Antibody Fv design against an ESAT-6-like protein

The target was an ESAT-6-like protein from Vallitalea.

Target sequence: MSKSINVTPETLITQSKNVTTKVEEYETLYKKLISEVESLSSQWKGEGNSAYVTQITAFEPKFRSLQQVLNNYAEFLLKAAKVYRETEGNIVSNAKRLAK

Starting Fv, with heavy (H:) and light (L:) chains each numbered sequentially and target residues left unprefixed: VH: EVQLQESGPSLVKPSQTLSLTCSVTGDSVTSSSWSWIRKFPGNKLEYMGYILSSGSTYYHPSLKSRISITRDTSKNQYYLQLNSVTTEDTATYYCASGSFSVWGAGTTVTVSS VL: DIVLTQSPATLSVTPGDSVSLSCRASQSIRNDLHWYQQKSHESPRLLIKYASQLASGIPSRFSGSGSGTDFTLSINSVETEDFGMYFCQQKRNILITFGGGTKLEIK

Here is the predicted structure of the unmutated complex.
Amino acid sequence: MSKSINVTPETLITQSKNVTTKVEEYETLYKKLISEVESLSSQWKGEGNSAYVTQITAFEPKFRSLQQVLNNYAEFLLKAAKVYRETEGNIVSNAKRLAK
Amino acid sequence: EVQLQESGPSLVKPSQTLSLTCSVTGDSVTSSSWSWIRKFPGNKLEYMGYILSSGSTYYHPSLKSRISITRDTSKNQYYLQLNSVTTEDTATYYCASGSFSVWGAGTTVTVSS
Amino acid sequence: DIVLTQSPATLSVTPGDSVSLSCRASQSIRNDLHWYQQKSHESPRLLIKYASQLASGIPSRFSGSGSGTDFTLSINSVETEDFGMYFCQQKRNILITFGGGTKLEIK
């Protein structure tokens, strides 16, 4: 007897959409942060400021890597939903054929 | 499925405020981010700005002094206001999801005396 | 501002031809380049995201390539439904910009 799991194709699609939406906002916010840090560099000209701006902007690849991981997760959820939907459709079609 | 529909006047006089509404169905206006884009005669697209699910906004620098993007959760709508319009603001205005994967059909606004 | 230059401005082809549309960025945008199709009197439709990822529901005859500053949208065996405008868009930074477009028309 397999475990009872209350997961539907619609639930997976909804979670994929939720993740995608949050990642889009995350992308916007970290790009805005980088822009603001770079603006400070133009306003404050000193070795100390230049060092901090360099360190902060060096984090951009890490922001992007997290974004990529989360987007891959959202794609995985969408693919899983398609597989579940196809399996469910076959079950319904067979049931209709058996009805007399 | 998310659907977006623009509404508002098709003709606005110079120096007046352009006000457009985007009606959102299939999603809550507060659960996603939303944007406004316009297309000028000659097919040039301009990103105008967005509103995040938090209510925070970002505006194109050239429009920052004239633009406002707001929303109404009870009506599930978000809005564009563009103050002090000129004939240069004549365009087709689109609302779109934050990912630009869903767009409205667009509404053409002519600014003319 | 990051400027996107699309070429050619107009591309005339016969259905069945394979075509490539160019988008060049004024500075590196890594893979943050996205392609849209807009047919007459319709809203834009997302085709390709992140330079090469096919958007959901888009036919596999569409593909994208490139990184940095030079990007290409390819259509293998153009169909009659493919004629229209094609735009590239960059999201490398907070100030999103679009290319000027390429019109794909029937020869």

All structures and effects described here are a model's predictions, unverified by experiment.

The first candidate combined H:Ser33→Arg, L:Asp32→Ala and L:Asn93→Asp. H:Ser33 (CDR-H1) grazed Glu24 and Glu25, L:Asp32 (CDR-L1) paired with Lys31 near the like-charged Glu27, and L:Asn93 (CDR-L3) grazed Lys31. Together they made essentially no difference to predicted binding. The arginine formed a salt bridge with Glu27 while the alanine lost the one with Lys31, perhaps an even trade.

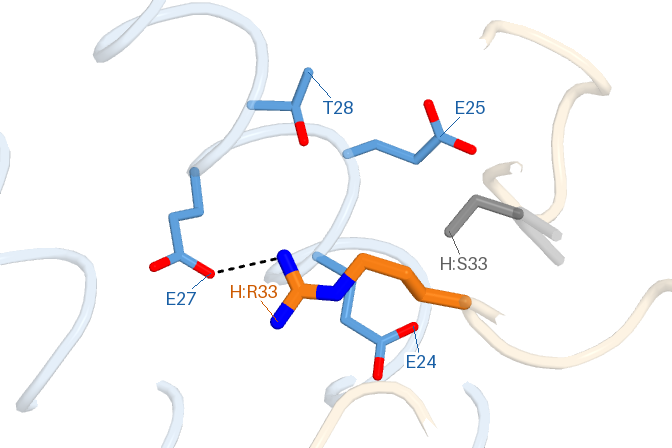
H:Ser33→Arg beside Glu24 and Glu27, with the old side chain gray, the new one orange and target residues blue. Dashes in these pictures mark polar contacts in a single prediction; the discussion ignores those that don't recur across predictions.

Next came H:Ser32→Ala in CDR-H1 and L:Ile94→Thr in CDR-L3. The serine brushed Thr21 and Glu25, and the isoleucine packed against Lys32. Against the baseline, still the starting design, the variant lost on predicted affinity. It could not be placed reliably, though polar threonine may suit the lysine's hydrocarbon stem less well.

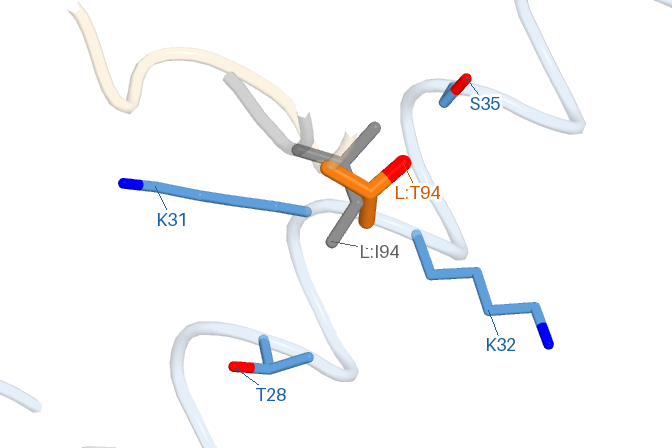
L:Ile94→Thr beside Lys31 and Lys32.

H:Ser33→Asp, H:Ser53→Arg and L:Asp32→His replaced the serine near Glu24, a CDR-H2 serine hydrogen-bonded to Glu25, and the partner of Lys31. Their predicted effect was to reduce binding greatly. No dependable pose emerged, but an aspartate beside two glutamates was a plausible liability.

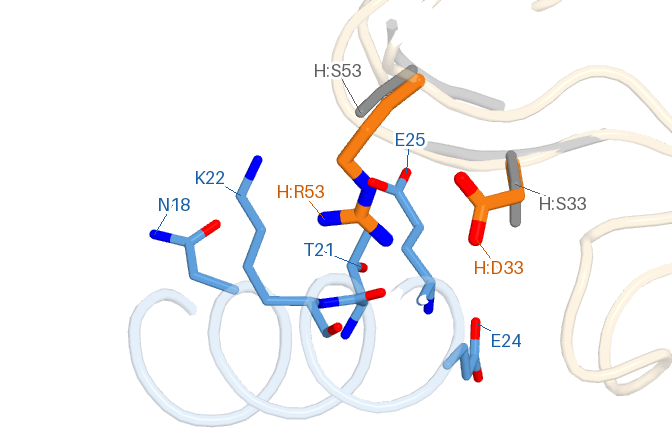
H:Ser53→Arg and H:Ser33→Asp near Glu24 and Glu25, overlaid on the baseline pose.

H:Ser32→Leu and L:Ile94→Phe enlarged the residues by Thr21 and Lys32, respectively. The pair was predicted to impair binding. Phenylalanine reached both Lys32 and Ser35, while leucine only skimmed Lys17 and Thr21. These contacts did not explain the loss.

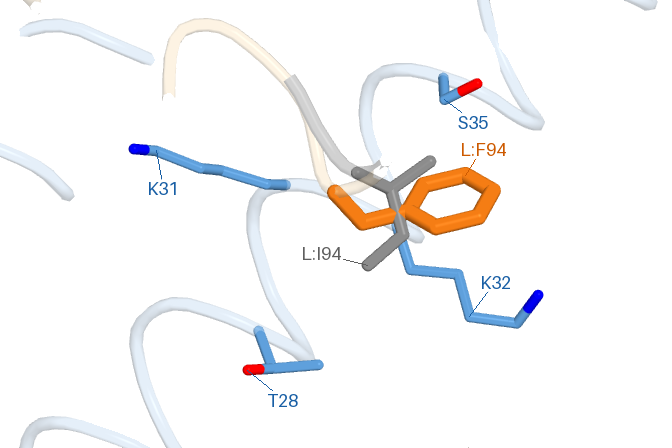
L:Ile94→Phe beside Lys32 and Ser35.

H:Ser33→Thr, near Glu24 and Glu25, accompanied H:Leu52→Phe in CDR-H2, where leucine lay against Glu25, Thr28 and Leu29. The variant tied with the baseline on predicted affinity. Threonine hydrogen-bonded to Glu25 and phenylalanine kept the same three partners, so the extra bulk apparently added little.

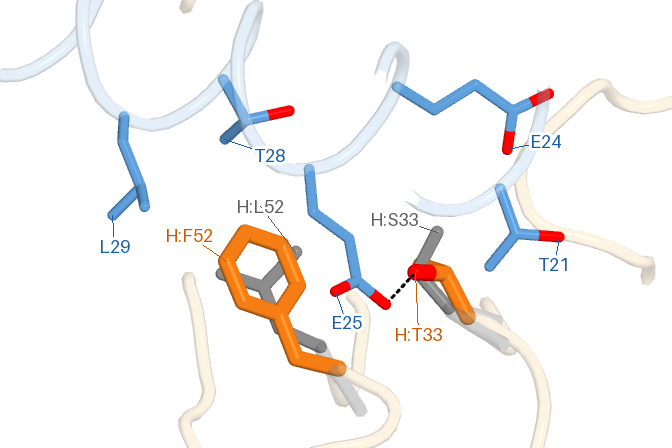
H:Leu52→Phe and H:Ser33→Thr near Glu25, Thr28 and Leu29.

H:Ser32→Leu, by Thr21, was then combined with H:Ser53→Asp and H:Ser99→Glu. The latter two serines hydrogen-bonded to Glu25 and, from CDR-H3, to Glu24. The modelled effect was to reduce binding. The pose was uncertain, but two acids facing glutamates would likely be repelled.

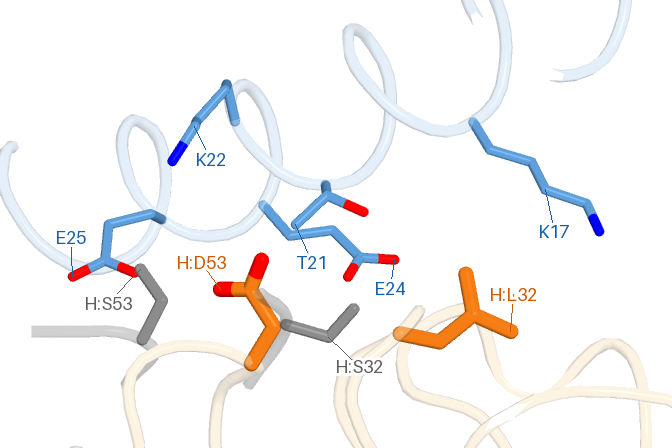
H:Ser53→Asp and H:Ser32→Leu near Thr21 and Glu25.

H:Ser32→Gly removed the side chain brushing Thr21 and Glu25, and L:Leu95→Thr altered a CDR-L3 residue with no lasting target contact. They were expected to leave binding about the same. Glycine still only grazed Thr21, and threonine found no partner.

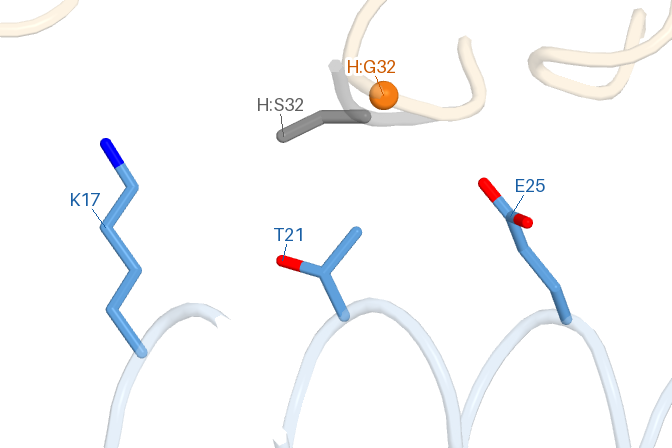
H:Ser32→Gly near Thr21 and Glu25.

Another candidate paired H:Ser32→Leu, by Thr21, with H:Ser53→Thr, at the hydroxyl bonded to Glu25. It drew level with the baseline on computed affinity. Leucine packed against Thr21, and threonine's own hydroxyl presumably preserved the bond to Glu25.

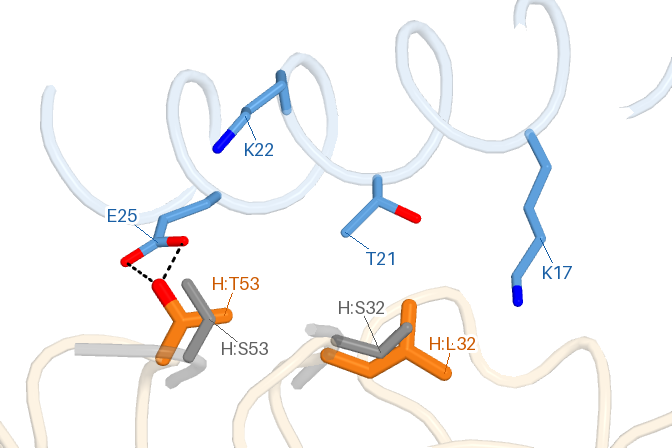
H:Ser53→Thr and H:Ser32→Leu near Glu25 and Thr21.

H:Ser31→Leu, L:Leu33→Val and L:Asn93→Arg followed. The CDR-H1 serine grazed Thr21, the CDR-L1 leucine had no stable contact, and the asparagine grazed Lys31. Their predicted effect was to improve binding, and all three entered the baseline. H:Leu31 made a backbone hydrogen bond to Thr21, and L:Val33 stayed clear of the target. L:Arg93 lay along Ile34 and formed a salt bridge with Glu38, probably because it had both the reach and the charge.

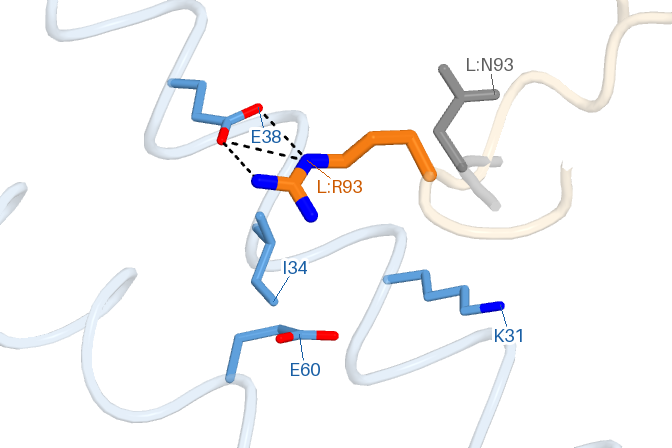
L:Asn93→Arg beside Ile34 and Glu38.

H:Ser32→Gly returned with L:Tyr50→Ile. In this baseline the serine hydrogen-bonded to Lys17, and the CDR-L2 tyrosine skimmed Arg64 and Gln67. The pair was predicted to improve binding, and both were kept. The glycine backbone bonded to Thr21 and H:Leu31 settled against Lys17, while isoleucine only grazed Arg64. Glycine may have let the loop fit more closely, but it had shown no gain earlier, so either its new neighbour or the isoleucine may have mattered.

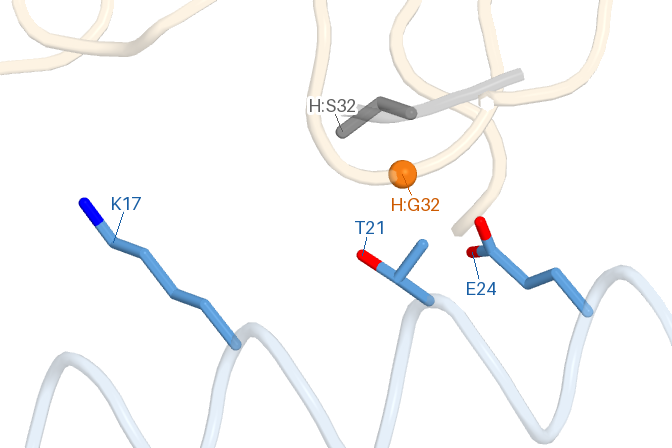
H:Ser32→Gly near Lys17 and Thr21.

H:Ser101→Ala changed a CDR-H3 residue without steady contacts, while L:Arg93→Asn reverted the residue engaging Ile34 and Glu38. The variant fell behind the baseline on predicted affinity. Asparagine merely brushed Lys31, and CDR-H2 lost its contacts with Lys32. Since alanine also stayed off the target, the missing arginine was the likelier cause.

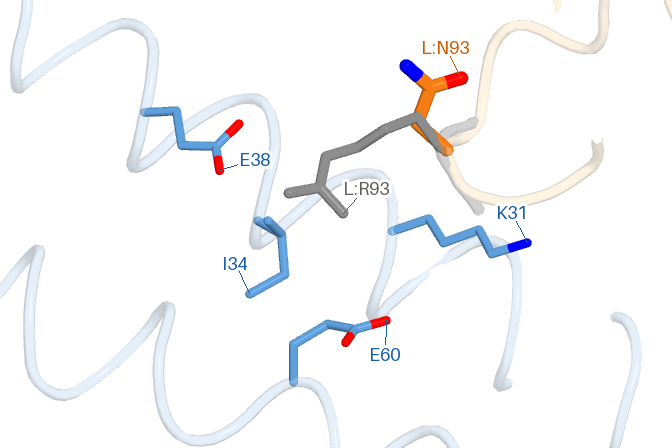
L:Arg93→Asn near Lys31, Ile34 and Glu38.

H:Gly32→Leu, L:Asp32→Asn and L:Arg92→Ile were tried together. Glycine bonded to Thr21, the aspartate by then paired with Arg64, and the CDR-L3 arginine paired with Glu60. The computed effect was weaker binding. Leucine lost the glycine's bond, asparagine only grazed Arg64, and isoleucine packed against Glu60. Losing two salt bridges plausibly contributed.

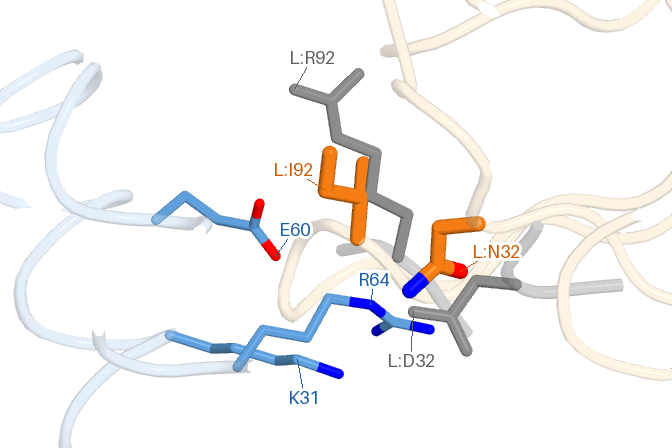
L:Arg92→Ile and L:Asp32→Asn near Glu60 and Arg64.

In CDR-H2, H:Leu52→Ile and H:Ser54→Gln replaced a leucine resting on Glu24, Glu25 and Thr28 and a serine bonded to Glu25 through backbone and side chain. They were expected to impair binding. Isoleucine shifted to Thr28 and Leu29, glutamine found no steady partner, and CDR-H1 lost contacts with Lys17, Thr21 and Glu24. The short serine may have helped seat both loops.

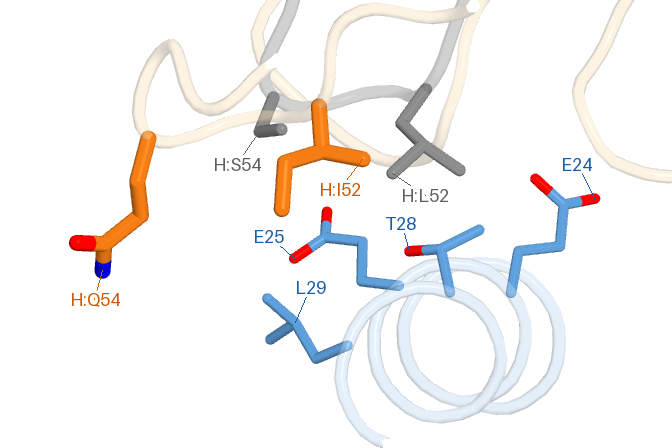
H:Leu52→Ile and H:Ser54→Gln near Glu25, Thr28 and Leu29.

H:Gly26→Ser, H:Gly32→Ala and H:Ser54→Phe altered a CDR-H1 glycine grazing Lys17 and the residues bonded to Thr21 and Glu25. Against the baseline, the variant lost on modelled affinity. None of those contacts held, and H:Ser33 let go of Glu24. Phenylalanine reached Leu29, but that packing apparently could not replace the hydrogen bonds.

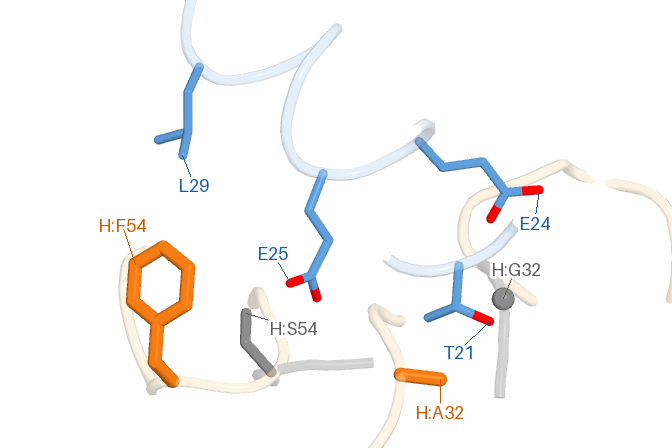
H:Ser54→Phe and H:Gly32→Ala near Thr21, Glu25 and Leu29.

H:Ser33→Thr was paired with L:Asn31→Thr. The serine now hydrogen-bonded to Glu24, and the CDR-L1 asparagine to Arg64. The predicted effect was to reduce binding. H:Thr33 kept its bonds, although H:Leu52 slipped off Glu24, while L:Thr31 lost Arg64. Since H:Thr33 had been tolerated earlier, the light-chain change was the stronger suspect.

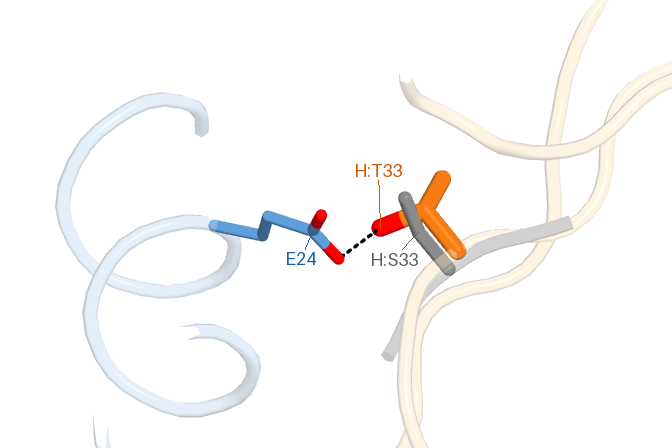
H:Ser33→Thr beside Glu24.

L:Asp32→Leu and L:Arg93→Gln neutralised the partners of Arg64 and Glu38. They were predicted to weaken binding. Leucine packed against Arg64, which also lost its bond to L:Asn31, and glutamine only skimmed Lys31 and Glu38. Neutral contact seemed a poor substitute for charge pairing here.

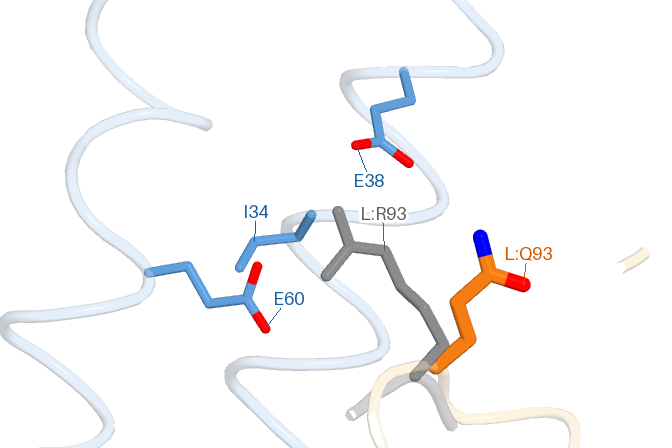
L:Arg93→Gln near Ile34 and Glu38.

H:Ser99→Thr, L:Asp32→Ser and L:Arg92→Lys changed a serine now only grazing Glu24 and the salt-bridge partners of Arg64 and Glu60. The variant lost heavily to the baseline on predicted affinity. Without a trustworthy pose, no single change could be blamed.

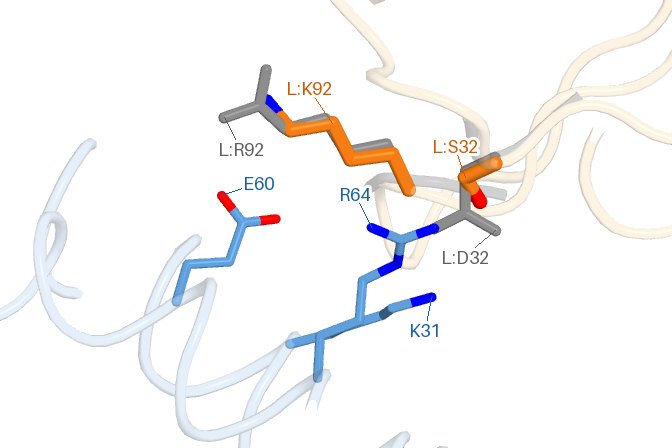
L:Arg92→Lys and L:Asp32→Ser near Glu60 and Arg64, overlaid on the baseline pose.

L:Arg30→Tyr was combined with L:Ala55→Met. The CDR-L1 arginine paired with Glu60 and packed against Pro61, while the CDR-L2 alanine had no steady contact. The modelled effect was to improve binding, and both were kept. Tyrosine lay across Glu60, Pro61 and Arg64, and methionine stayed off the target. The ring probably offered broader packing without a positive charge near Arg64, while L:Arg92 and L:Arg93 paired with Glu60.

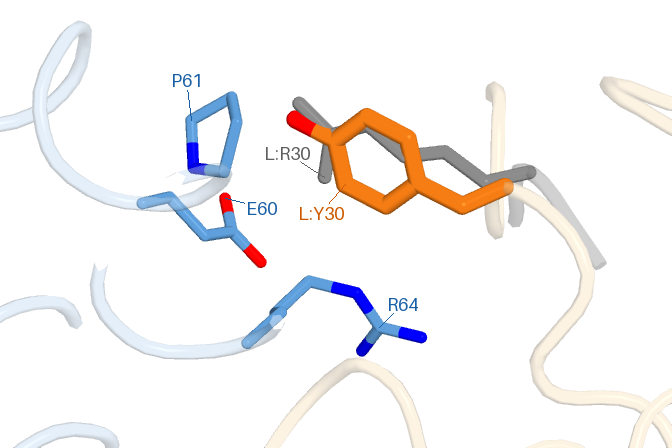
L:Arg30→Tyr beside Glu60, Pro61 and Arg64.

That candidate was the best overall, predicted to bind far better than the start, with a moderately confident interface. It carried H:Leu31, H:Gly32, L:Tyr30, L:Val33, L:Ile50, L:Met55 and L:Arg93.

Final sequence: VH: EVQLQESGPSLVKPSQTLSLTCSVTGDSVTLGSWSWIRKFPGNKLEYMGYILSSGSTYYHPSLKSRISITRDTSKNQYYLQLNSVTTEDTATYYCASGSFSVWGAGTTVTVSS VL: DIVLTQSPATLSVTPGDSVSLSCRASQSIYNDVHWYQQKSHESPRLLIKIASQLMSGIPSRFSGSGSGTDFTLSINSVETEDFGMYFCQQKRRILITFGGGTKLEIK

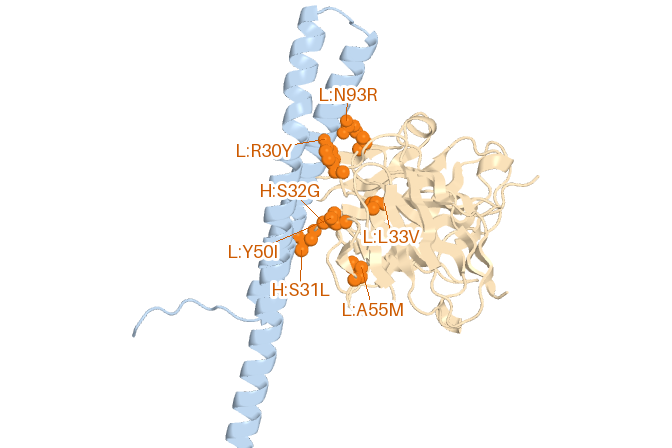
The final complex, with the target pale blue, the binder pale orange and changed side chains as orange spheres.

On the heavy chain, the predictions favored small residues against the helical stretch from Thr21 to Glu25: H:Gly32 for a backbone bond to Thr21, H:Ser33 for Glu24, and H:Ser53 and H:Ser54 for Glu25. Larger side chains packed around them, with H:Leu31 on Lys17, H:Tyr50 and H:Leu52 on Thr28, and H:Tyr58 on Lys32.

On the light chain, they favored matched charges, with L:Asp32 facing Lys31 and Arg64, L:Arg92 facing Glu60, and L:Arg93 reaching Glu38 and Glu60. They also favored an aromatic L:Tyr30 over Pro61, L:Asn31 near Arg64 and an aliphatic L:Ile94 against Lys31 and Lys32.

The predictions argued against adding acids near Glu24 and Glu25, enlarging H:Gly32 or H:Ser54, and neutralising the light chain's salt bridges in the later designs. Every candidate combined changes, so each single-position preference remained an inference.